# A nanobody against a VapC family toxin

Our starting design is a nanobody, and its target is a VapC family toxin from a type II toxin-antitoxin system of Synechococcus elongatus.

The target sequence: MIQLLIDTHILVWYLQADHHLDAKTAELLEDTRYDLNVSIVSIWEMAIKSGLGKLSLTIEFKDLKDLLGRLSIAVLPVEFEDIHEYLNLPFFNDHRDPFDRMLIAQSMRRSLRIVSNDSSFDLYNVDRIWI

The starting nanobody: QVQLQESGGGLVQAGGSLRLSCAASGGTSRINAMGWFRQAPGKEREFVAASLKRKGNTYYADSVRGRFTISRDNAKNTVYLEMNSLKPEDTAVYYCAASQPPLGGLERPSEWEFWGQGTQVTVSS

Structure prediction before any mutation:
Amino acid sequence: MIQLLIDTHILVWYLQADHHLDAKTAELLEDTRYDLNVSIVSIWEMAIKSGLGKLSLTIEFKDLKDLLGRLSIAVLPVEFEDIHEYLNLPFFNDHRDPFDRMLIAQSMRRSLRIVSNDSSFDLYNVDRIWI
Amino acid sequence: QVQLQESGGGLVQAGGSLRLSCAASGGTSRINAMGWFRQAPGKEREFVAASLKRKGNTYYADSVRGRFTISRDNAKNTVYLEMNSLKPEDTAVYYCAASQPPLGGLERPSEWEFWGQGTQVTVSS
């Protein structure tokens, strides 16, 4: 089973039925040949942005875990080995976001394909899918 | 626009079995939930069962649990309802429903975006 790691803003668009979610990406996320994963750091990023007023969630945050379960999206913990991979990531240009860097580290260490429209991920040895 | 077409309704004796089908067409790539509601004369539409797109995610109303089985063929965009041990109180118009995420309250008809025209199931005593 091919394992996907979903970028934070792609997850938000999916959970909220946001019109910005491209039809091809929606098809990818509904394709049962893939196992869907999200990092716990993406959940943390959502909480931070919501608390700062930079993200309006239509879903009560307390209900998010149950919703992810219904959508069969696994929540990946941060493990020490992920942090070790994170430490070894080079810095490129403007790519300094600690949340994105952890997603890259987890993608590399766990051999996950990352679903993201952010081409800056291509600076790293990750398998990025954007249809 | 997503369109839903039910089939398989009819008349059956109490204790009998019936299989309903619902095929989805038109823009179905974002559909996650497919399921069944029913409406008896003079009653509100009530939840029967739902199948989410990924295996192992099925839900049933308490009144049908153990007697009805929902299954899904994602390749055909079709959901099935196997109805066993039918009772006269199962008599209703059965409606197919479908929705994309979010999937808040599966038992509430207002959470479902697309509906079929319904198929009559009549269980005689």

Every structure and binding effect here is a model's prediction, and experiments might show otherwise. Numbering runs sequentially along each chain, with no antibody scheme.

Let's see how the nanobody sits. In CDR1, its Asn32 hydrogen-bonds to target Glu30. In CDR2, Lys53 rests against that same glutamate, while Arg54 hydrogen-bonds to the backbone of target Leu29 and Tyr34 and lies against target Leu36. The binder's Leu52 and Tyr59 lean on target Arg70, and its Asn57 bonds to that arginine's backbone and to target Ser72.

In CDR3, Pro101 and Pro102 cover target Tyr14 and Leu15 respectively, and the backbones of Leu103 and Gly104 hydrogen-bond to target Arg70.

Each variant carries substitutions in the nanobody and is compared with the incumbent, the best design so far.

## The loops around target Arg70 and Glu30

What p.Leu52His/p.Leu103Glu does, basically, is reduce predicted binding. Both leucines contact target Arg70, the first by packing and the second through its backbone, and the variant has no reliable pose. Glutamate might look like a partner for arginine, but position 103 lies near target Leu15 and Leu71, where a charge may be unwelcome.

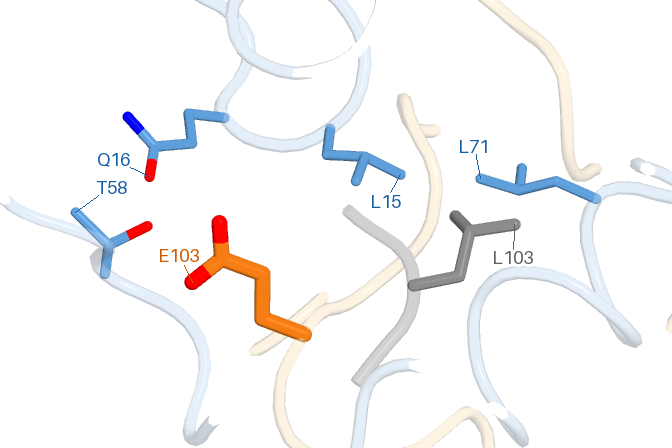
Here p.Leu103Glu is laid onto the earlier pose near target Leu15, Gln16, Thr58 and Leu71, with the old side chain gray, the new one orange and target residues blue. The close-ups each come from a single predicted structure, whose polar contacts are dashed; a bond that most other predictions lack is treated as absent in the text.

The p.Leu52Ile/p.Tyr59Phe/p.Pro102Arg/p.Leu106Ser variant is one to drop, since it is predicted to bind worse. The binder's Leu52, Tyr59 and, faintly, Leu106 touch target Arg70, and its Pro102 sits on target Leu15. No convincing complex forms after the change. Trading a rigid, nonpolar ring for a long cation is one plausible cause among several.

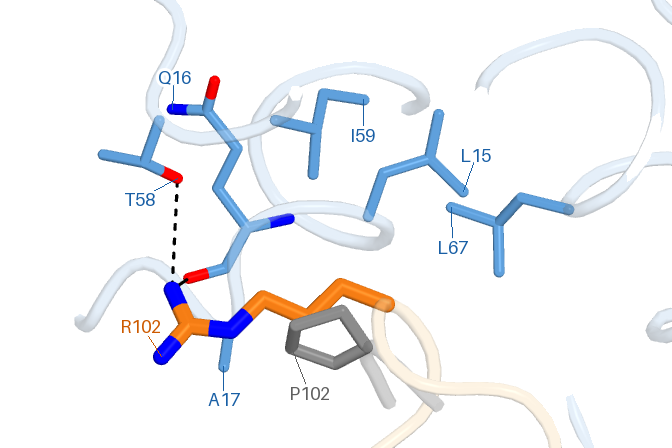
The p.Pro102Arg substitution with target Leu15, Gln16, Ala17 and Leu67.

When p.Asn32Asp/p.Leu103Asp is introduced into the incumbent, modelled binding is weakened. The pose becomes uncertain. Aspartate cannot normally donate the hydrogen bond that binder Asn32 offers target Glu30, and would likely repel it. Position 103 again receives an acid near target leucines.

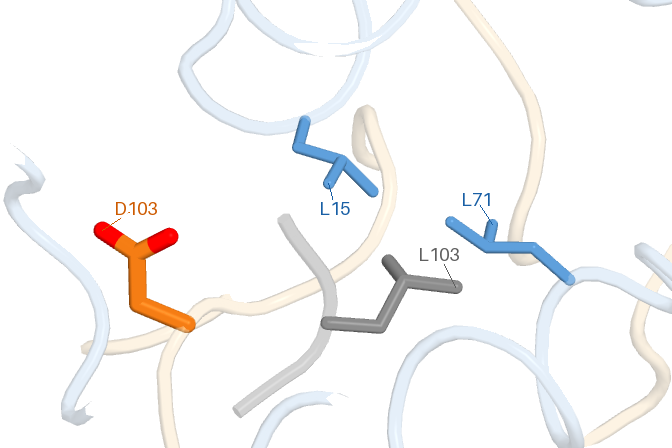
The p.Leu103Asp substitution, laid onto the earlier pose, beside target Leu15 and Leu71.

The p.Arg54Tyr/p.Leu103Gln variant's predicted affinity sinks below the incumbent's. We get no dependable placement. Binder Arg54 has the reach and the donors to bond with the backbone of target Leu29 and Tyr34, which tyrosine probably cannot copy. The polar replacement for binder Leu103 may also contribute.

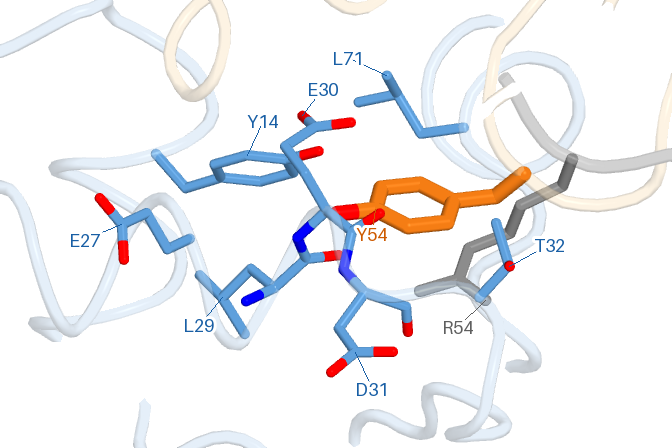
The p.Arg54Tyr substitution, laid onto the earlier pose, near target Tyr14, Leu29, Glu30 and Thr32.

Here p.Ile31Thr/p.Gly104Leu lowers computed binding. Binder Ile31 has no lasting contact, whereas Gly104 brings its backbone up to target Arg70. The variant finds no settled pose, perhaps because leucine is too bulky for so close an approach.

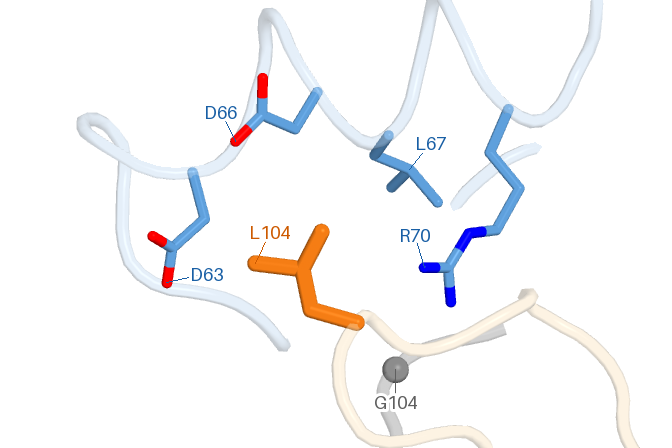
The p.Gly104Leu substitution with target Asp63, Asp66, Leu67 and Arg70.

What p.Asn32Phe/p.Gly104Ala/p.Gly105Lys/p.Ser110Glu does is reduce predicted binding. Phenylalanine removes the binder's donor to target Glu30, alanine adds a methyl beside the backbone bond to target Arg70, and the new charges land at positions with no steady contact. Without a trustworthy pose, we cannot divide up the blame.

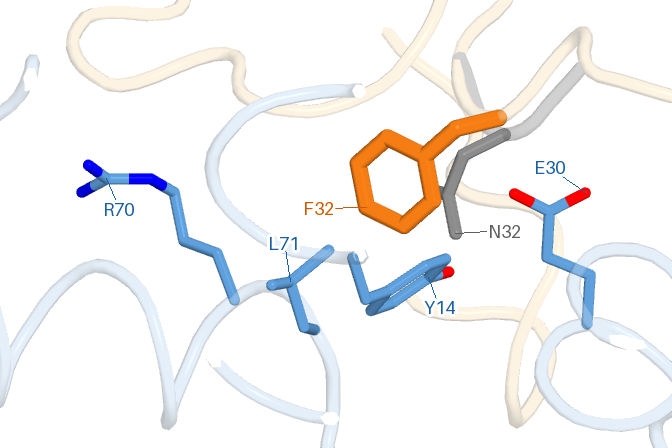
The p.Asn32Phe substitution with target Tyr14, Glu30, Arg70 and Leu71.

The p.Lys53Arg/p.Gly104Ala variant is a keeper, predicted to bind far better. Where binder Lys53 only rests on target Glu30, Arg53 also forms a salt bridge, and binder Arg30 gains one to the same residue. Binder Ala104 keeps the backbone bond to target Arg70 and adds packing against target Asp63, while binder Tyr59 now bonds to the backbone of that arginine.

Some hydrogen bonds go: binder Asn32 to target Glu30, binder Arg54 to target Tyr34, and binder Leu103 to target Arg70. Notice that the same alanine appears in the previous, weaker variant, so its company matters. Both substitutions go forward, and neither can claim the credit alone.

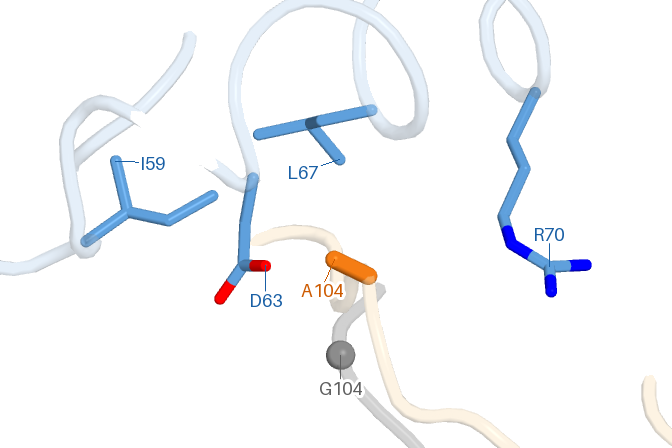
The p.Gly104Ala substitution with target Ile59, Asp63, Leu67 and Arg70.

## CDR2 and CDR3, from target Leu29 to Asp63

When p.Arg54Trp/p.Pro102Lys enters the new incumbent, predicted binding is greatly weakened. In that incumbent, binder Arg54 bonds to the backbone of target Leu29 and Leu71, and binder Pro102 nestles against target Leu15, Leu67 and Leu71. The variant has no credible pose. A bulky ring probably cannot make those backbone bonds, and lysine seems a poor match for a leucine patch.

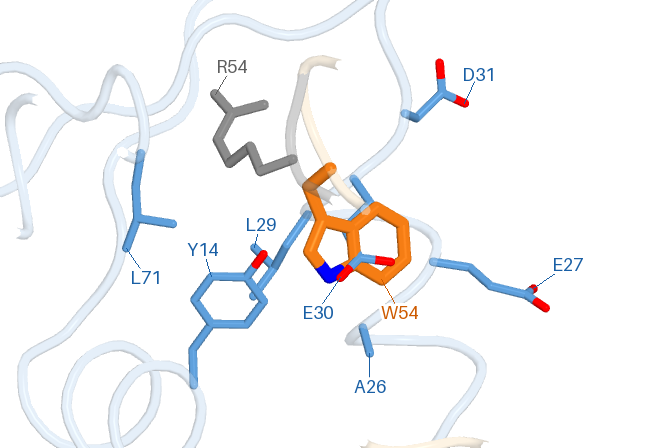
The p.Arg54Trp substitution, laid onto the earlier pose, near target Tyr14, Leu29, Glu30 and Leu71.

The p.Gln100Ser/p.Gly105Tyr variant's computed affinity falls below the incumbent's. Binder position 100 only grazes target Ala17, before and after. Tyr105 gives the binder a hydrogen bond and packing with target Asp63, where glycine has no steady contact, and binder Arg54 recovers its bond to target Tyr34. These look like gains, so the contacts do not explain the result.

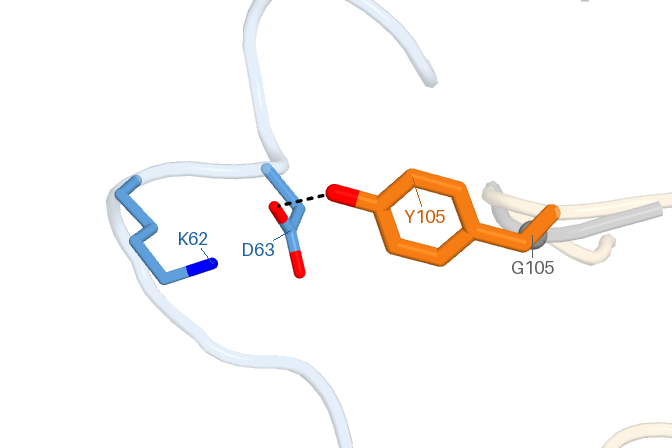
The p.Gly105Tyr substitution with target Lys62 and Asp63.

Here p.Arg54Met/p.Gln100Ile/p.Ala104Asp/p.Leu106Asp sharply lowers predicted binding. No reliable pose remains. Methionine keeps much of the length of binder Arg54 but none of its side-chain donors. Aspartate at binder position 104 would face target Asp63, inviting repulsion, and the one at 106 replaces a leucine lying on target Arg70. Position 100 has little contact to lose.

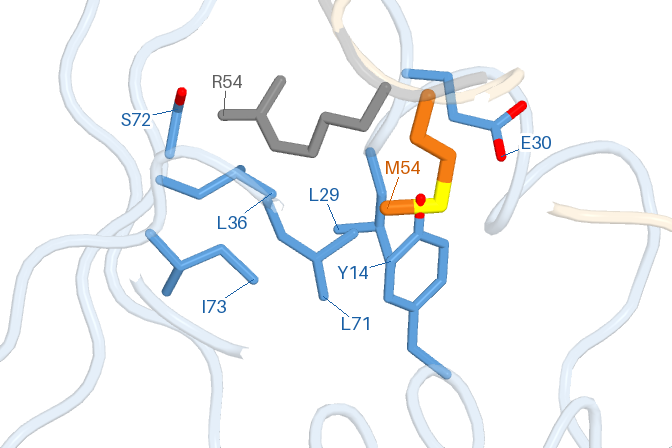
The p.Arg54Met substitution, laid onto the earlier pose, near target Leu29, Glu30, Leu36 and Leu71.

What p.Asn32Arg/p.Leu106Arg does, basically, is cut modelled binding severely. Binder Asn32 only brushes target Tyr14 and Glu30 at this point, while binder Leu106 packs against target Arg70. The complex becomes uncertain. Arginine at 106 would put like charges together, and at 32 it may simply be too long.

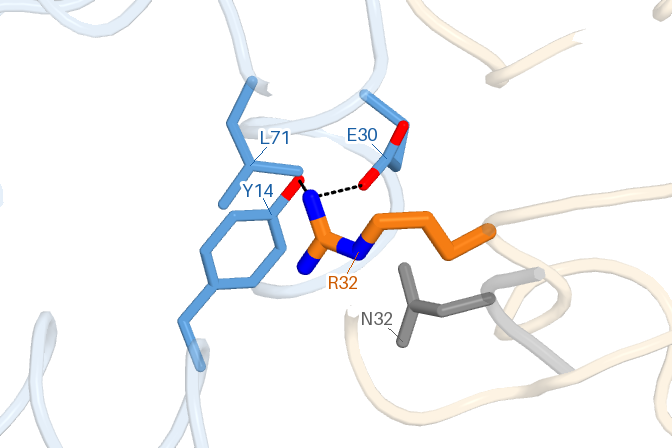
The p.Asn32Arg substitution with target Tyr14, Glu30 and Leu71.

## The CDR2 edge of the interface

The p.Arg53Asn/p.Asn57Trp variant is one to discard, with far worse predicted binding. It cannot be placed with confidence. Asparagine at binder position 53 lacks the charge for a salt bridge to target Glu30. Tryptophan at 57 replaces the small amide that bonds to target Ser72 and the Arg70 backbone. Either loss could matter.

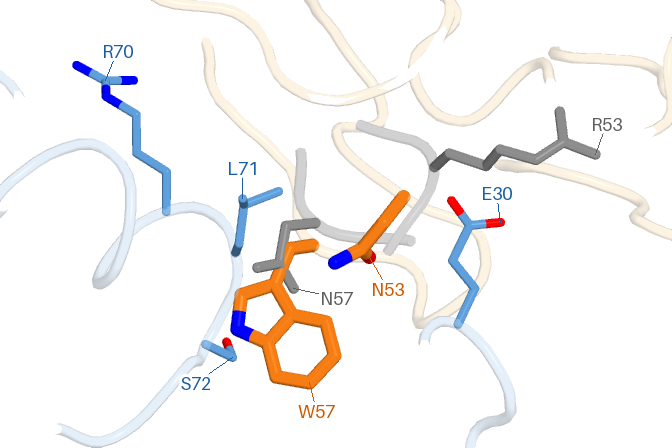
The p.Asn57Trp and p.Arg53Asn substitutions with target Glu30, Arg70, Leu71 and Ser72.

When p.Asn32Gly/p.Arg53Lys/p.Lys55Met/p.Tyr59Ile is introduced, computed binding is much weakened. Again there is no firm pose. Binder position 53 returns to the lysine that makes no salt bridge in the starting design, and methionine cannot keep the bridge from binder Lys55 to target Asp35. The binder also gives up Tyr59's hydroxyl near target Arg70 and the lightly engaged side chain of Asn32, so no single cause stands out.

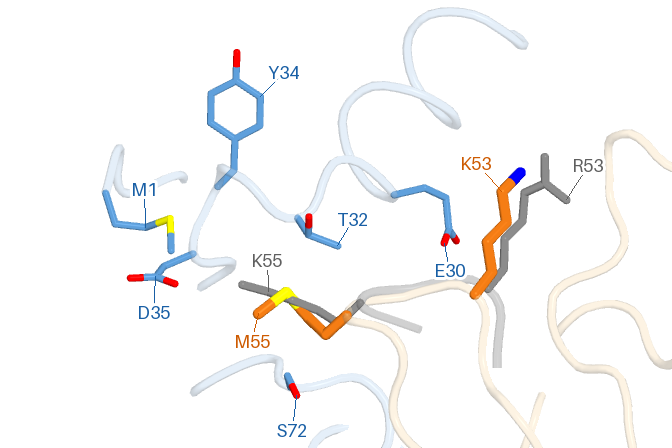
The p.Lys55Met and p.Arg53Lys substitutions with target Glu30, Thr32, Tyr34 and Asp35.

The p.Leu52Asn/p.Gln100Ser variant's predicted affinity rises far above the incumbent's. Binder Leu52 merely leans on target Arg70, whereas Asn52 hydrogen-bonds to its backbone. Binder Arg54 leaves target Leu71, settles against target Glu30 and Thr32, and regains the backbone of target Tyr34. The bridge from binder Lys55 to target Asp35 is lost.

Binder Ser100 still only grazes target Ala17, and it also appears in an earlier, weaker variant. That makes the asparagine the likelier contributor, although it is never tested alone. We carry both forward.

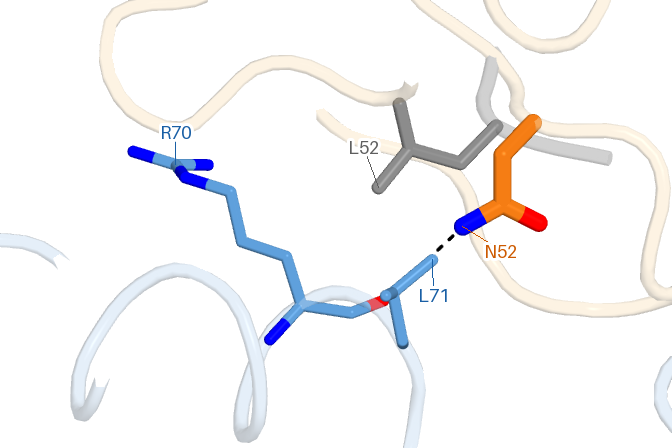
The p.Leu52Asn substitution with target Arg70 and Leu71.

Here p.Ser29Phe/p.Arg54Thr/p.Leu103Phe/p.Leu106Ala steeply lowers predicted binding. The pose is unresolved. Threonine is probably too short to stand in for binder Arg54 along target Leu29, Glu30, Thr32, Tyr34 and Leu36, and alanine at 106 offers less surface to target Arg70. The phenylalanines replace binder residues with little or no contact.

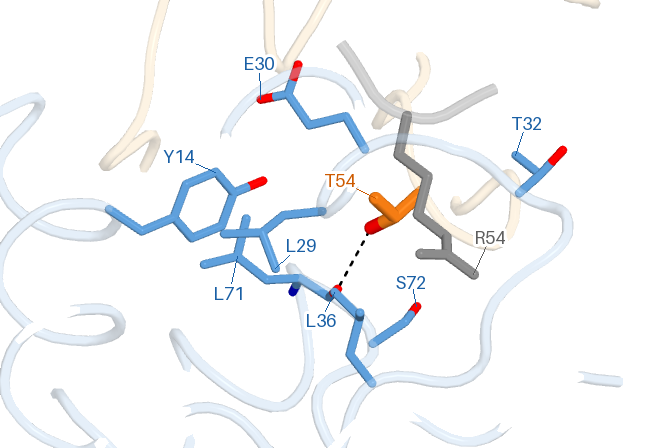
The p.Arg54Thr substitution with target Leu29, Glu30, Thr32 and Leu36.

## Along the target helix from Asp63 to Leu71

What p.Thr28Ser/p.Asn57Ile/p.Ser100Arg/p.Leu106Thr does is greatly reduce expected binding. Binder Ile57 packs against target Leu71 but gives up the bonds to target Arg70 and Ser72. Binder Thr106 swaps packing on target Arg70 for a hydrogen bond. Position 28 loses a faint touch on target His19, and position 100 still just brushes target Ala17.

Elsewhere, binder Asn32 loses a bond to target Tyr14, and binder Pro102 slips off target Leu67. The new contacts apparently do not make up for the old.

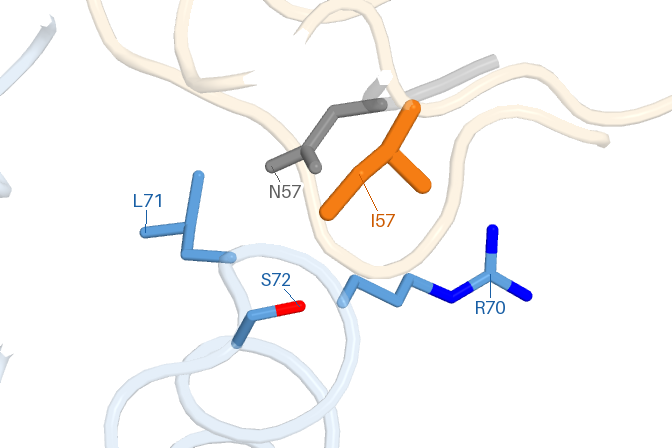
The p.Asn57Ile substitution with target Arg70, Leu71 and Ser72.

The p.Tyr59Asn/p.Pro102Ala variant gets dropped, as it is modelled to bind far worse. Binder Asn59 hardly reaches target Arg70, which the tyrosine both packs against and bonds to. Binder Ala102 gains a backbone-to-backbone bond with target Leu15 and keeps Leu67, but no longer packs on Leu15 or Leu71. Binder Asn57 gains packing on target Arg70, while binder Arg54 loses it on target Glu30 and Thr32. Thinner coverage of the leucine patch is a plausible cost.

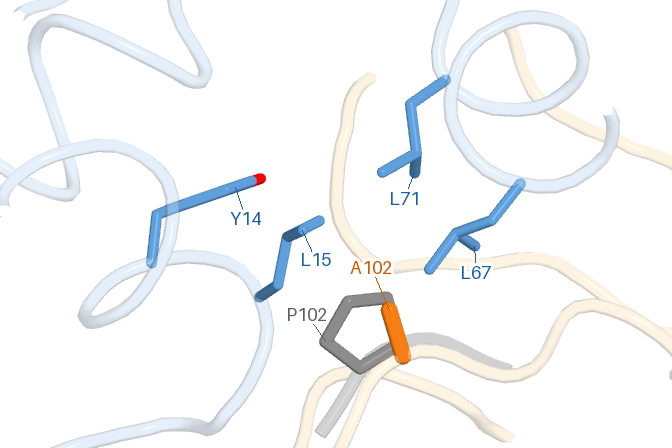
The p.Pro102Ala substitution with target Tyr14, Leu15, Leu67 and Leu71.

When p.Ser29Thr/p.Tyr59Leu/p.Gly105Tyr/p.Leu106Phe is introduced into the incumbent, predicted binding is improved. Binder Tyr105 now hydrogen-bonds to and packs against both target Asp63 and Asp66, and binder Ala104 also reaches Asp66. Binder Phe106 keeps the packing on target Arg70, a natural partner for an aromatic ring, and binder Thr29 brushes target His19.

There are costs. Binder Leu59 scarcely touches target Arg70, and the binder loses Arg53's salt bridge to target Glu30, Asn57's bond to target Ser72 and Pro102's packing on target Leu67. Since Tyr105 also appears in a weaker variant, its value may depend on its neighbours. The whole set is kept.

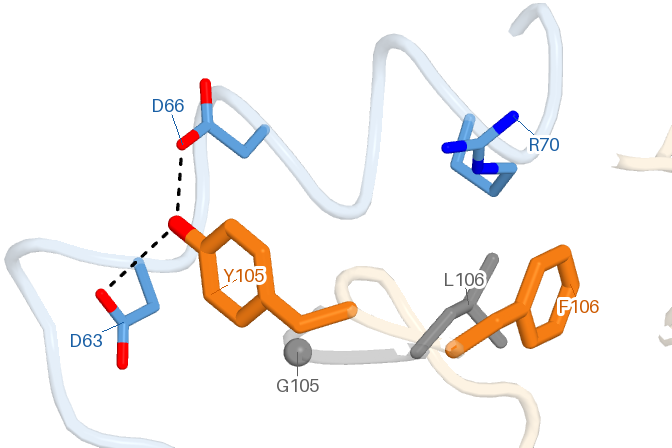
The p.Gly105Tyr and p.Leu106Phe substitutions with target Asp63, Asp66 and Arg70.

## What this target wants

That last variant is the overall best, with a confidently modelled interface and far better predicted binding than the start. It carries p.Ser29Thr/p.Leu52Asn/p.Lys53Arg/p.Tyr59Leu/p.Gln100Ser/p.Gly104Ala/p.Gly105Tyr/p.Leu106Phe.

The final nanobody: QVQLQESGGGLVQAGGSLRLSCAASGGTTRINAMGWFRQAPGKEREFVAASNRRKGNTLYADSVRGRFTISRDNAKNTVYLEMNSLKPEDTAVYYCAASSPPLAYFERPSEWEFWGQGTQVTVSS

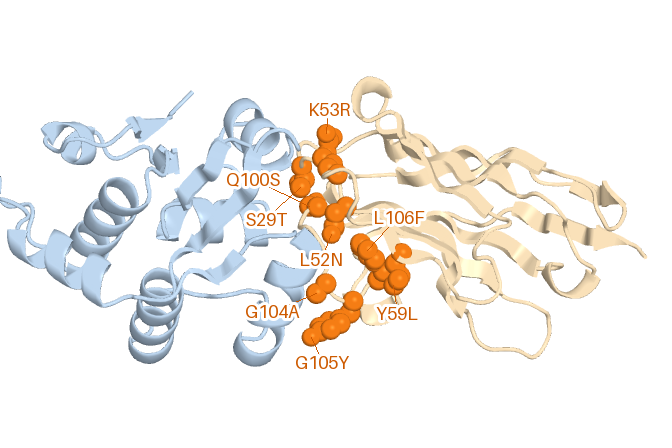
The whole final complex, with the target pale blue, the binder pale orange and side chains that differ from the start as orange spheres.

Around target Glu30, the predictions favor cations and hydrogen-bond donors: binder Arg30 makes the salt bridge, Asn32 bonds to it and to target Tyr14, and Arg53 packs alongside. They also favor arginine at binder position 54, reaching the backbone of target Leu29, Asp31 and Tyr34. Every variant that replaces it fares worse.

Beside target Arg70 and Leu71, they favor small amides at binder positions 52 and 57. Binder Pro101 lies on target Gln16 and Ala17, and Pro102 gives compact, nonpolar cover to target Leu15 and Leu71. Along the helix bearing target Asp63, Asp66 and Arg70, the favored combination is a small Ala104, a hydrogen-bonding Tyr105 and an aromatic Phe106. Binder Tyr59 can be given up, at least in that setting.

The predictions argue against acids at binder positions 32, 103 and 104, cations at 102, bulk at 104, and small or charged side chains at 106. All of this comes from substitutions made in combination, so the support is strongest for keeping these side chains together.